The target was Tse2, a toxin from Pseudomonas aeruginosa, with this sequence: MSYDYEKTSLTLYRAVFKANYDGDVGRYLHPDKELAEAAEVAPLLHPTFDSPNTPGVPARAPDIVAGRDGLYAPDTGGTSVFDRAGVLRRADGDFVIPDGTDIPPDLKVKQDSYNKRLQATHYTIMPAKPMYREVLMGQLDNFVRNAIRRQWEKARGL

The starting design was a 74-residue minibinder of four helices: MTREELAFANFRYYVRRLKRVAKKRGLSEEEQEELAERLYEEFLAFGAGNMELLEDIMDNIDEYIDEFLKERSQ

Here is the predicted structure of the unmutated complex.
Amino acid sequence: MSYDYEKTSLTLYRAVFKANYDGDVGRYLHPDKELAEAAEVAPLLHPTFDSPNTPGVPARAPDIVAGRDGLYAPDTGGTSVFDRAGVLRRADGDFVIPDGTDIPPDLKVKQDSYNKRLQATHYTIMPAKPMYREVLMGQLDNFVRNAIRRQWEKARGL
Amino acid sequence: MTREELAFANFRYYVRRLKRVAKKRGLSEEEQEELAERLYEEFLAFGAGNMELLEDIMDNIDEYIDEFLKERSQ
Repeated sequence: MSYDYEKTSLTLYRAVFKANYDGDVGRYLHPDKELAEAAEVAPLLHPTFDSPNTPGVPARAPDIVAGRDGLYAPDTGGTSVFDRAGVLRRADGDFVIPDGTDIPPDLKVKQDSYNKRLQATHYTIMPAKPMYREVLMGQLDNFVRNAIRRQWEKARGL
Repeated sequence: MTREELAFANFRYYVRRLKRVAKKRGLSEEEQEELAERLYEEFLAFGAGNMELLEDIMDNIDEYIDEFLKERSQ
């Protein structure tokens, strides 16, 4: 059976804060061929699943929560991206998800609202159907791989 | 605590900080409340709550206030 992927209809940008990751995620701001062929990728599209505790401030809300059944479902949160680069000023740069990138079939990209101050539209990458955390993490990593491959396709005129 | 309750608690903490900085800069009580309403609209506009946006605003709080004052004067 042939499987057709839904694709991004525009270029999306994921703000990268290097301090949030182990290792050198700066490579993802300008992926090279080695990264395009890598089996493992940095968790650039993972939402925050936990509520980290910082003394003197309320615990930060996680980006997504599971239901009572332990599954992450549509419209329960997700990963923030924008249709414009440089929206978050404190970011070290943006990871690019080009137009025409295959969206893993278990994920969807939901358009939220336009922010006039930022002159950008917010989108949320989220589960398309209920799934366990590990499955969601794996699908988000697949999306990163697909985006890097699409960047290389576009560089070659494909 | 539910995700919504945590998000609202985060928002309240950020509003207090925004107002404190605005007050130090000499903004009126009315201007402080207008800023709070502006931040609330941004908090609501992103569906599931965009904590990254609120954190970015707080990391650039003086610039946020500057933009508000510029818009207000136009």

All structures and outcomes here were computed rather than measured, with binding predicted from how a model scored the interface.

Helix 1 lay along the target loop from Val57 to Val65, where binder Arg3 and Asn10 hydrogen-bonded to the backbone and binder Leu6, Ala9 and Tyr13 made nonpolar contacts. On helix 2, Phe46 rested against target Phe82, Asn115 and His122, while Glu42 engaged target Asn115 and Arg117. Helix 3 offered acidic side chains to a basic surface: binder Glu52 paired with target Arg14, Glu55 paired with target Arg60, and Asp56 hydrogen-bonded to the backbone of target Arg89 and Arg90. This was the first working design.

## Mutant 1

Phe11Leu + Arg12Glu left predicted binding about the same. Neither helix 1 position held a lasting contact with the target before or after, which probably explains why even a charge reversal was tolerated. The working design stayed as it was.

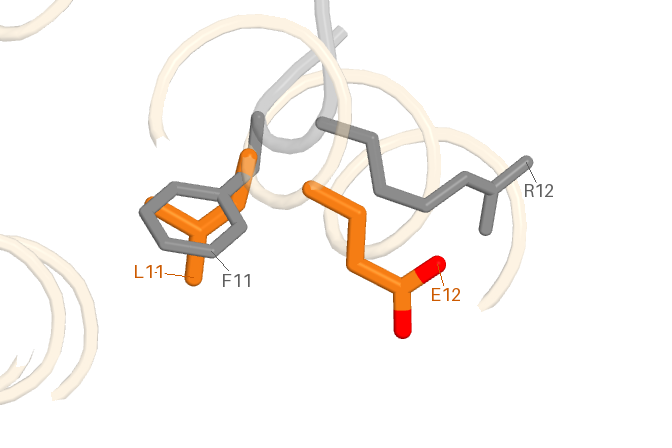
Phe11Leu + Arg12Glu, with old side chains gray and new ones orange; target residues, blue in other close-ups, are too distant to be drawn. Throughout, dashed lines are the polar contacts of just the one model drawn; the description keeps to bonds found in a majority of the models.

## Mutant 2

Asn10Leu made no appreciable difference by the score and was not kept. The asparagine had hydrogen-bonded to the backbone of target Ala59 and Ala61. Leucine's side chain cannot do that, and it leaned against target Pro58 instead, so nonpolar contact may have made up for the lost bonds.

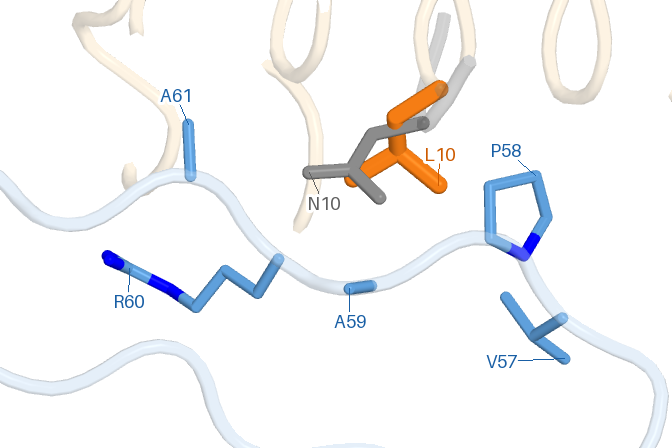
Asn10Leu beside the target stretch from Val57 to Ala61.

## Mutant 3

Ala9Leu + Tyr13Ile + Glu55Trp + Asn60Gln was predicted to bind far worse and was dropped. The binder shifted: positions 9 and 13 both left target Pro58, with Ile13 settling against target Ala59 to Ala61. Trp55 gave up the salt bridge to target Arg60 and met target Phe17, while Gln60 stayed by target Arg89 and Arg90. A reshaped helix 1 face and the lost charge pair were both plausible causes, but neither was isolated.

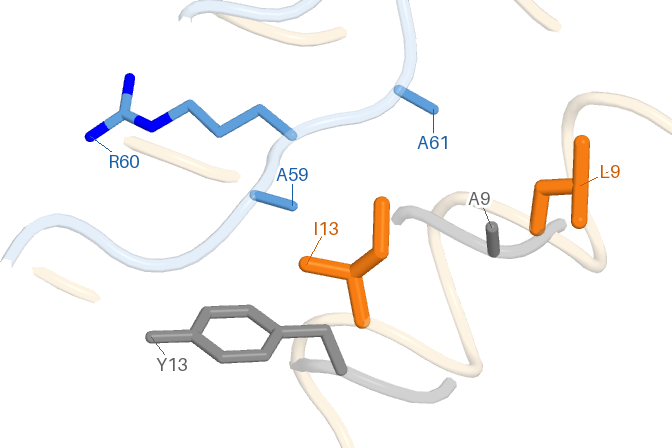
Tyr13Ile and Ala9Leu near target Ala59, Arg60 and Ala61, with the old binder laid onto the new pose.

## Mutant 4

With Ile57Tyr, the modelled interaction got weaker. Both side chains lay against target Arg117 from helix 3, but in the mutant that arginine lost its salt bridge with binder Glu67. The larger ring may have disturbed the arrangement around it, despite new contacts elsewhere. Isoleucine was retained.

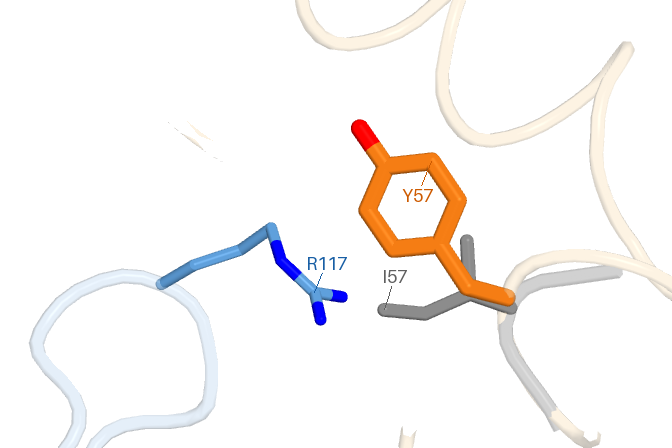
Ile57Tyr next to target Arg117.

## Mutant 5

Ala9Ile + Phe46Tyr + Leu53Gln + Tyr64Glu was far less likely to bind, by the model, and was discarded. The original residues had covered target Pro58, the Phe82 and His122 patch, Leu118 and Arg117, respectively. The mutant could not be placed reliably, so its contacts offered no explanation. Making several contact residues more polar at once may have been costly.

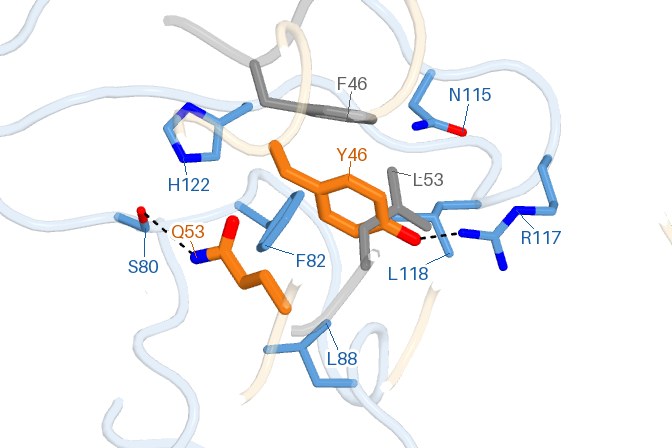
Phe46Tyr and Leu53Gln near target Phe82, Leu118 and His122, with the old binder laid onto the new pose.

## Mutant 6

Phe46Met was predicted to bind better and became the working design. Methionine kept the contacts with target Phe82 and His122 but no longer lay against target Asn115, and the backbone of neighbouring binder Ala45 lost its hydrogen bond to target Ser113. Farther away, binder Arg3 gained a hydrogen bond to the backbone of target Asp63. The gain belonged to this one replacement, perhaps because a flexible nonpolar chain fitted the two target rings better than a rigid ring did.

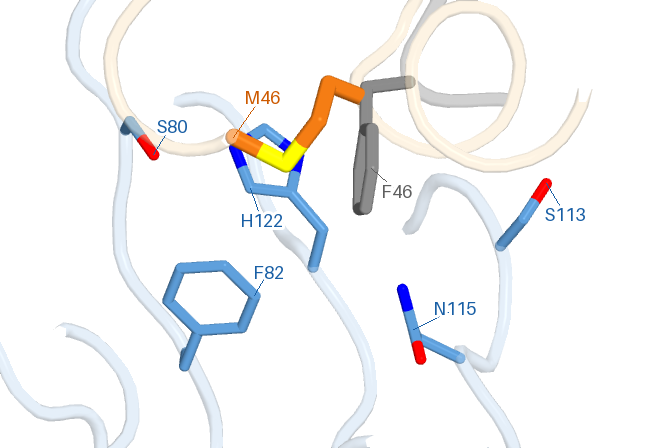
Phe46Met among target Ser80, Phe82, Ser113, Asn115 and His122.

## Mutant 7

Asp59Ala was expected neither to help nor to hurt, and it was not adopted. The helix 3 aspartate had formed a salt bridge with target Arg90 in the working design, whereas alanine simply touched that residue. The charge pair apparently added little, as is common where water competes for charged groups.

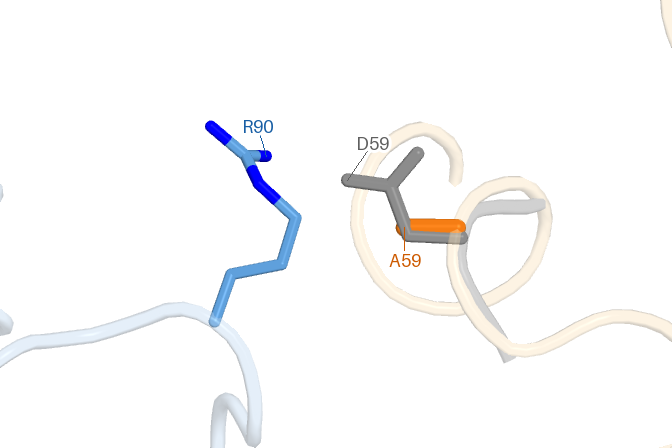
Asp59Ala beside target Arg90.

## Mutant 8

Leu6Glu was inferior by the score, so leucine stayed. Either residue sat against target Ala61, but glutamate brought a charge to a nonpolar part of the loop. The cost of shielding a carboxylate from water without a partner was a likely reason.

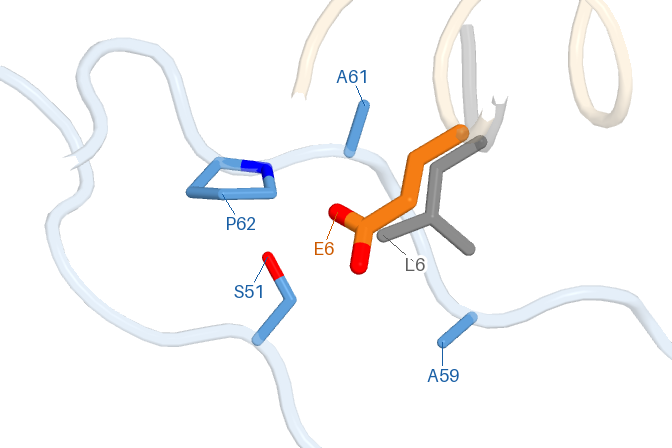
Leu6Glu with target Ser51, Ala59, Ala61 and Pro62.

## Mutant 9

Ala7Arg + Glu42Asp strengthened the modelled interaction, and both replacements joined Met46 in the working design. On helix 1, Arg7 rested on target Ala61, which alanine had only grazed. Asp42 preserved the hydrogen bond to target Asn115 and the salt bridge to target Arg117 with a shorter side chain. Binder Asn50 also gained a hydrogen bond to target Ser80. Either better coverage of the loop or a closer fit of helix 2 could have been responsible.

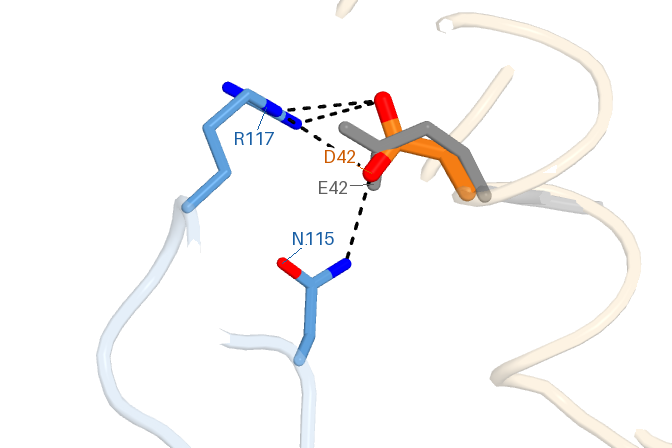
Glu42Asp with target Asn115 and Arg117.

## Mutant 10

Asn10Met + Tyr13His + Arg38Tyr + Asp42Glu was expected to hurt binding greatly and was set aside. In the working design, Asn10 and Tyr13 had held the target loop between Val57 and Ala61, while Arg38 and Asp42 faced target Arg117. No dependable placement emerged for the mutant, leaving the cause uncertain, though altering both regions together may have been too disruptive.

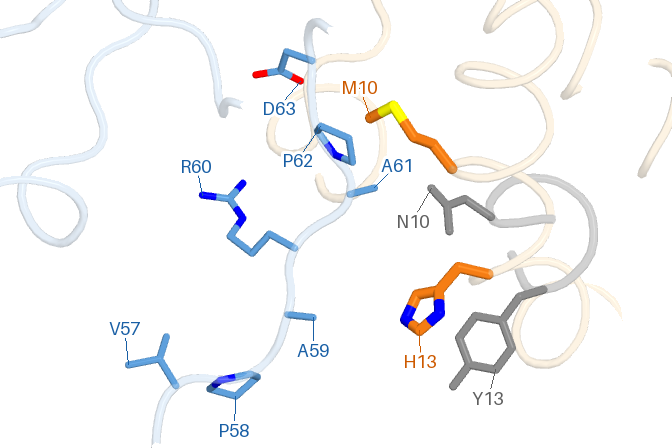
Asn10Met and Tyr13His along the target stretch from Val57 to Asp63.

## Mutant 11

For Tyr13Leu + Arg38Glu + Ile57Trp + Asn60Lys, the modelled interaction was far weaker, and nothing was carried forward. The binder moved, and Leu13 met target Arg60 where tyrosine had covered target Val57 and Pro58. Glu38 scarcely reached target Arg117 despite their opposite charges, Trp57 only brushed target Asn115, and Lys60 put a positive charge beside target Arg89. As in mutant 3, losing Tyr13 accompanied a shift, which suggested a positioning role without proving one.

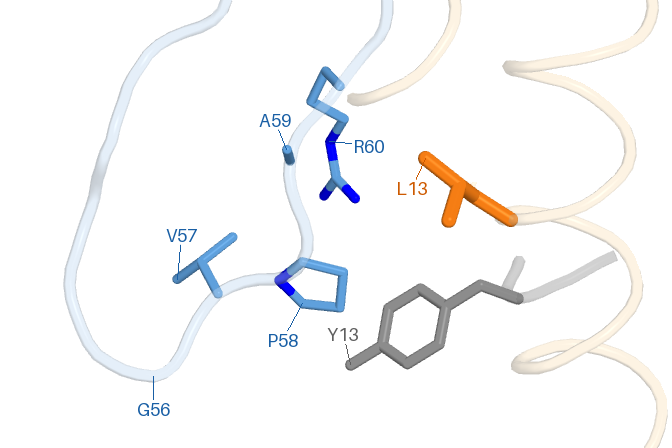
Tyr13Leu beside the target stretch from Gly56 to Arg60.

## Mutant 12

Asp59Tyr came out about level by the score and was not taken up. Tyrosine lay against target Arg90, as aspartate had. Together with the alanine result, this suggested that binder position 59 was tolerant of changes in both size and charge.

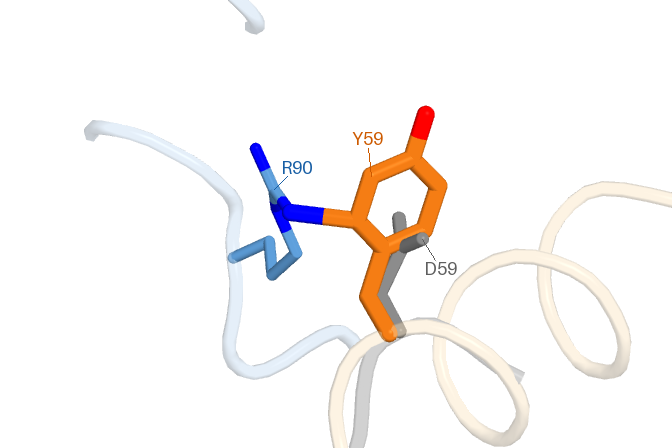
Asp59Tyr next to target Arg90.

## Mutant 13

Glu55Asp was about as likely to bind as the working design, by the model. The shorter acid lost its snug contact with target Arg60 but kept the salt bridge, so side-chain length seemed to matter little here. Glutamate remained in place.

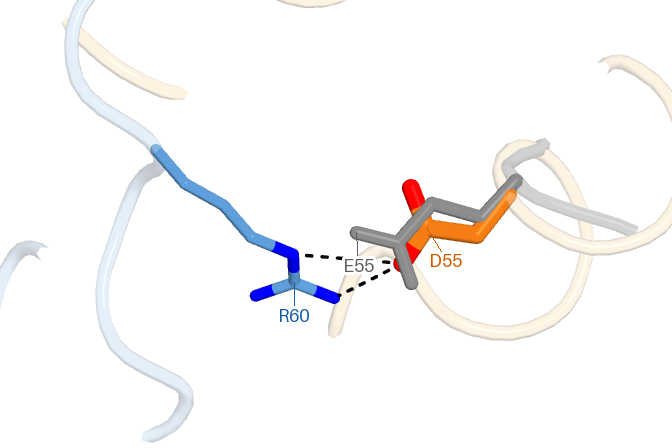
Glu55Asp facing target Arg60.

## Mutant 14

Leu6Met + Arg38Met + Ala45Ser + Ala48Lys was superior by the score, and all four entered the working design. Met6 reached target Ala59 and Pro62 as well as Ala61. Met38 stayed against target Arg117 without the like charge that arginine had brought. Ser45 hydrogen-bonded to target Asn115, which alanine had only skimmed, while Lys48, in a binder loop, made just glancing contact with target Asp75 and Gly77. Broader nonpolar contact, less repulsion and the new hydrogen bond could each have contributed, but their shares were not separated.

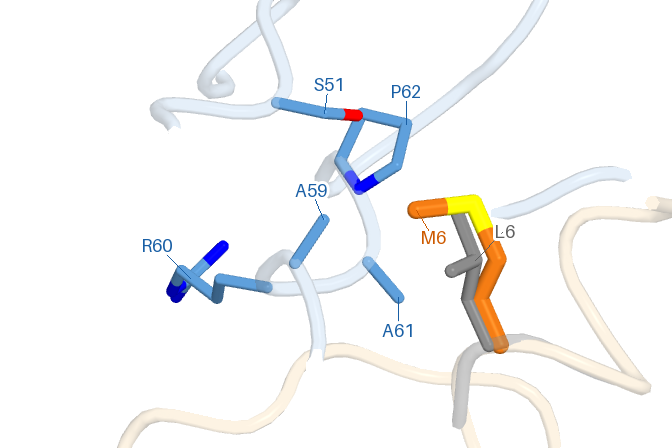
Leu6Met with target Ser51 and the stretch from Ala59 to Pro62.

## Mutant 15

Phe11Leu + Met38Arg + Asp42Glu + Met46Phe was predicted to bind worse and was rejected. Position 11 again made no lasting target contact, and the other replacements restored starting residues. Glu42 and Phe46 kept the same partners as the residues they replaced, but Arg38 returned a positive charge to the vicinity of target Arg117, and binder Ser45 lost its hydrogen bond to target Asn115. The result agreed with the earlier gains without showing which reversal mattered most.

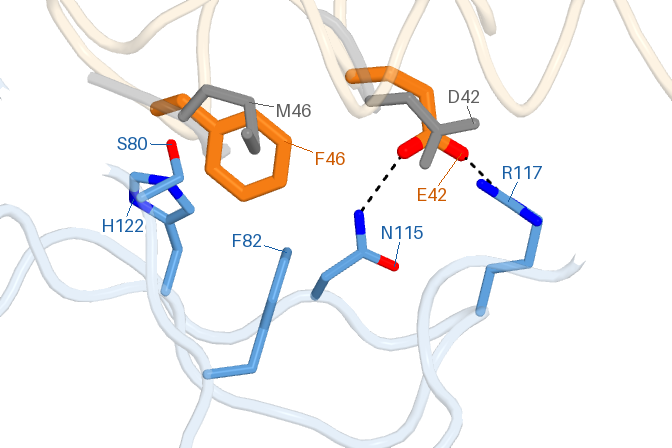
Met46Phe and Asp42Glu among target Phe82, Asn115, Arg117 and His122.

## Mutant 16

Asn50His + Lys70Glu made binding less likely, by the model, and was not kept. In the loop before helix 3, Asn50 had touched target Asp63 and hydrogen-bonded to target Ser80. Histidine spread over target Gly78 to Ser80 and His122, hydrogen-bonding instead to target Thr124 and the Gly78 backbone. Position 70, on helix 4, had no persistent target contact in either form. The richer contacts did not explain the decline, and an indirect effect of the charge reversal could not be excluded.

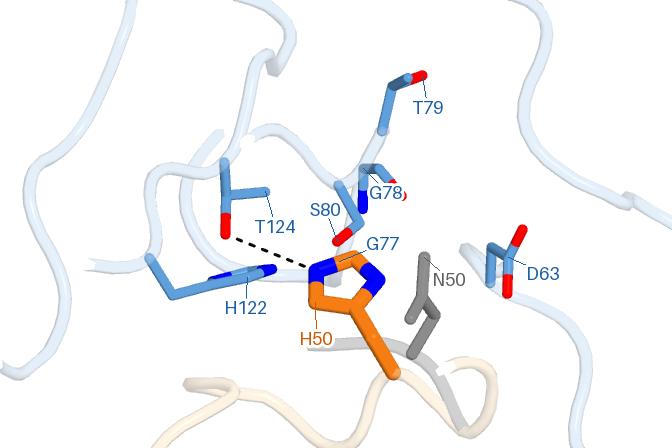
Asn50His near target Asp63, Gly78, Ser80, His122 and Thr124.

## The final design

The best design overall was mutant 14: MTREEMRFANFRYYVRRLKRVAKKRGLSEEEQEELAEMLYEDFLSMGKGNMELLEDIMDNIDEYIDEFLKERSQ

It carried Leu6Met + Ala7Arg + Arg38Met + Glu42Asp + Ala45Ser + Phe46Met + Ala48Lys. It was predicted to bind far better than the starting design, and its interface was modelled with confidence.

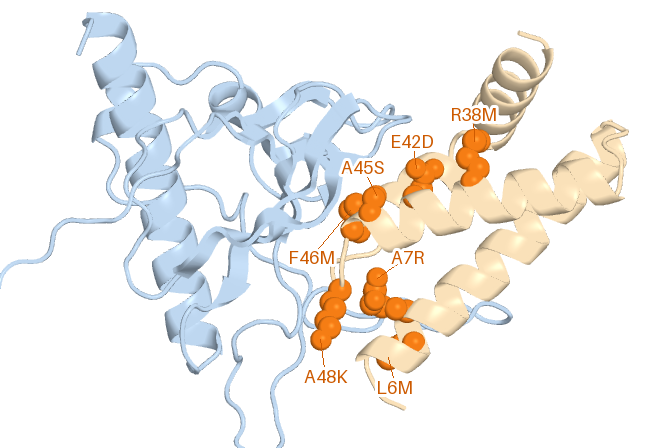
The final complex, with the target pale blue, the binder pale orange and side chains that differ from the start as orange spheres.

## What Tse2 wanted from a binder

Along the target loop from Val57 to Val65, the predictions favored a nonpolar residue at binder position 6, alongside Arg3, Arg7 and Tyr13; position 10 accepted asparagine or leucine. Against target Phe82 and His122, they preferred methionine to phenylalanine at position 46, the only gain traced to a single replacement. Around target Asn115 and Arg117, they favored a neutral Met38, a short acidic Asp42 and a hydrogen-bonding Ser45, though each arrived with other changes.

The target's arginines were met throughout the working designs by acids at binder positions 52, 55, 56 and 67. Of these, only 55 was varied, and either acid served there, while nearby position 59 needed no charge. The predictions argued against glutamate at position 6, a bulky aromatic at 57, and the pairing of His50 with Glu70. They were least favorable to combined replacements that removed Tyr13 or made the contact residues at 46, 53 and 64 more polar together.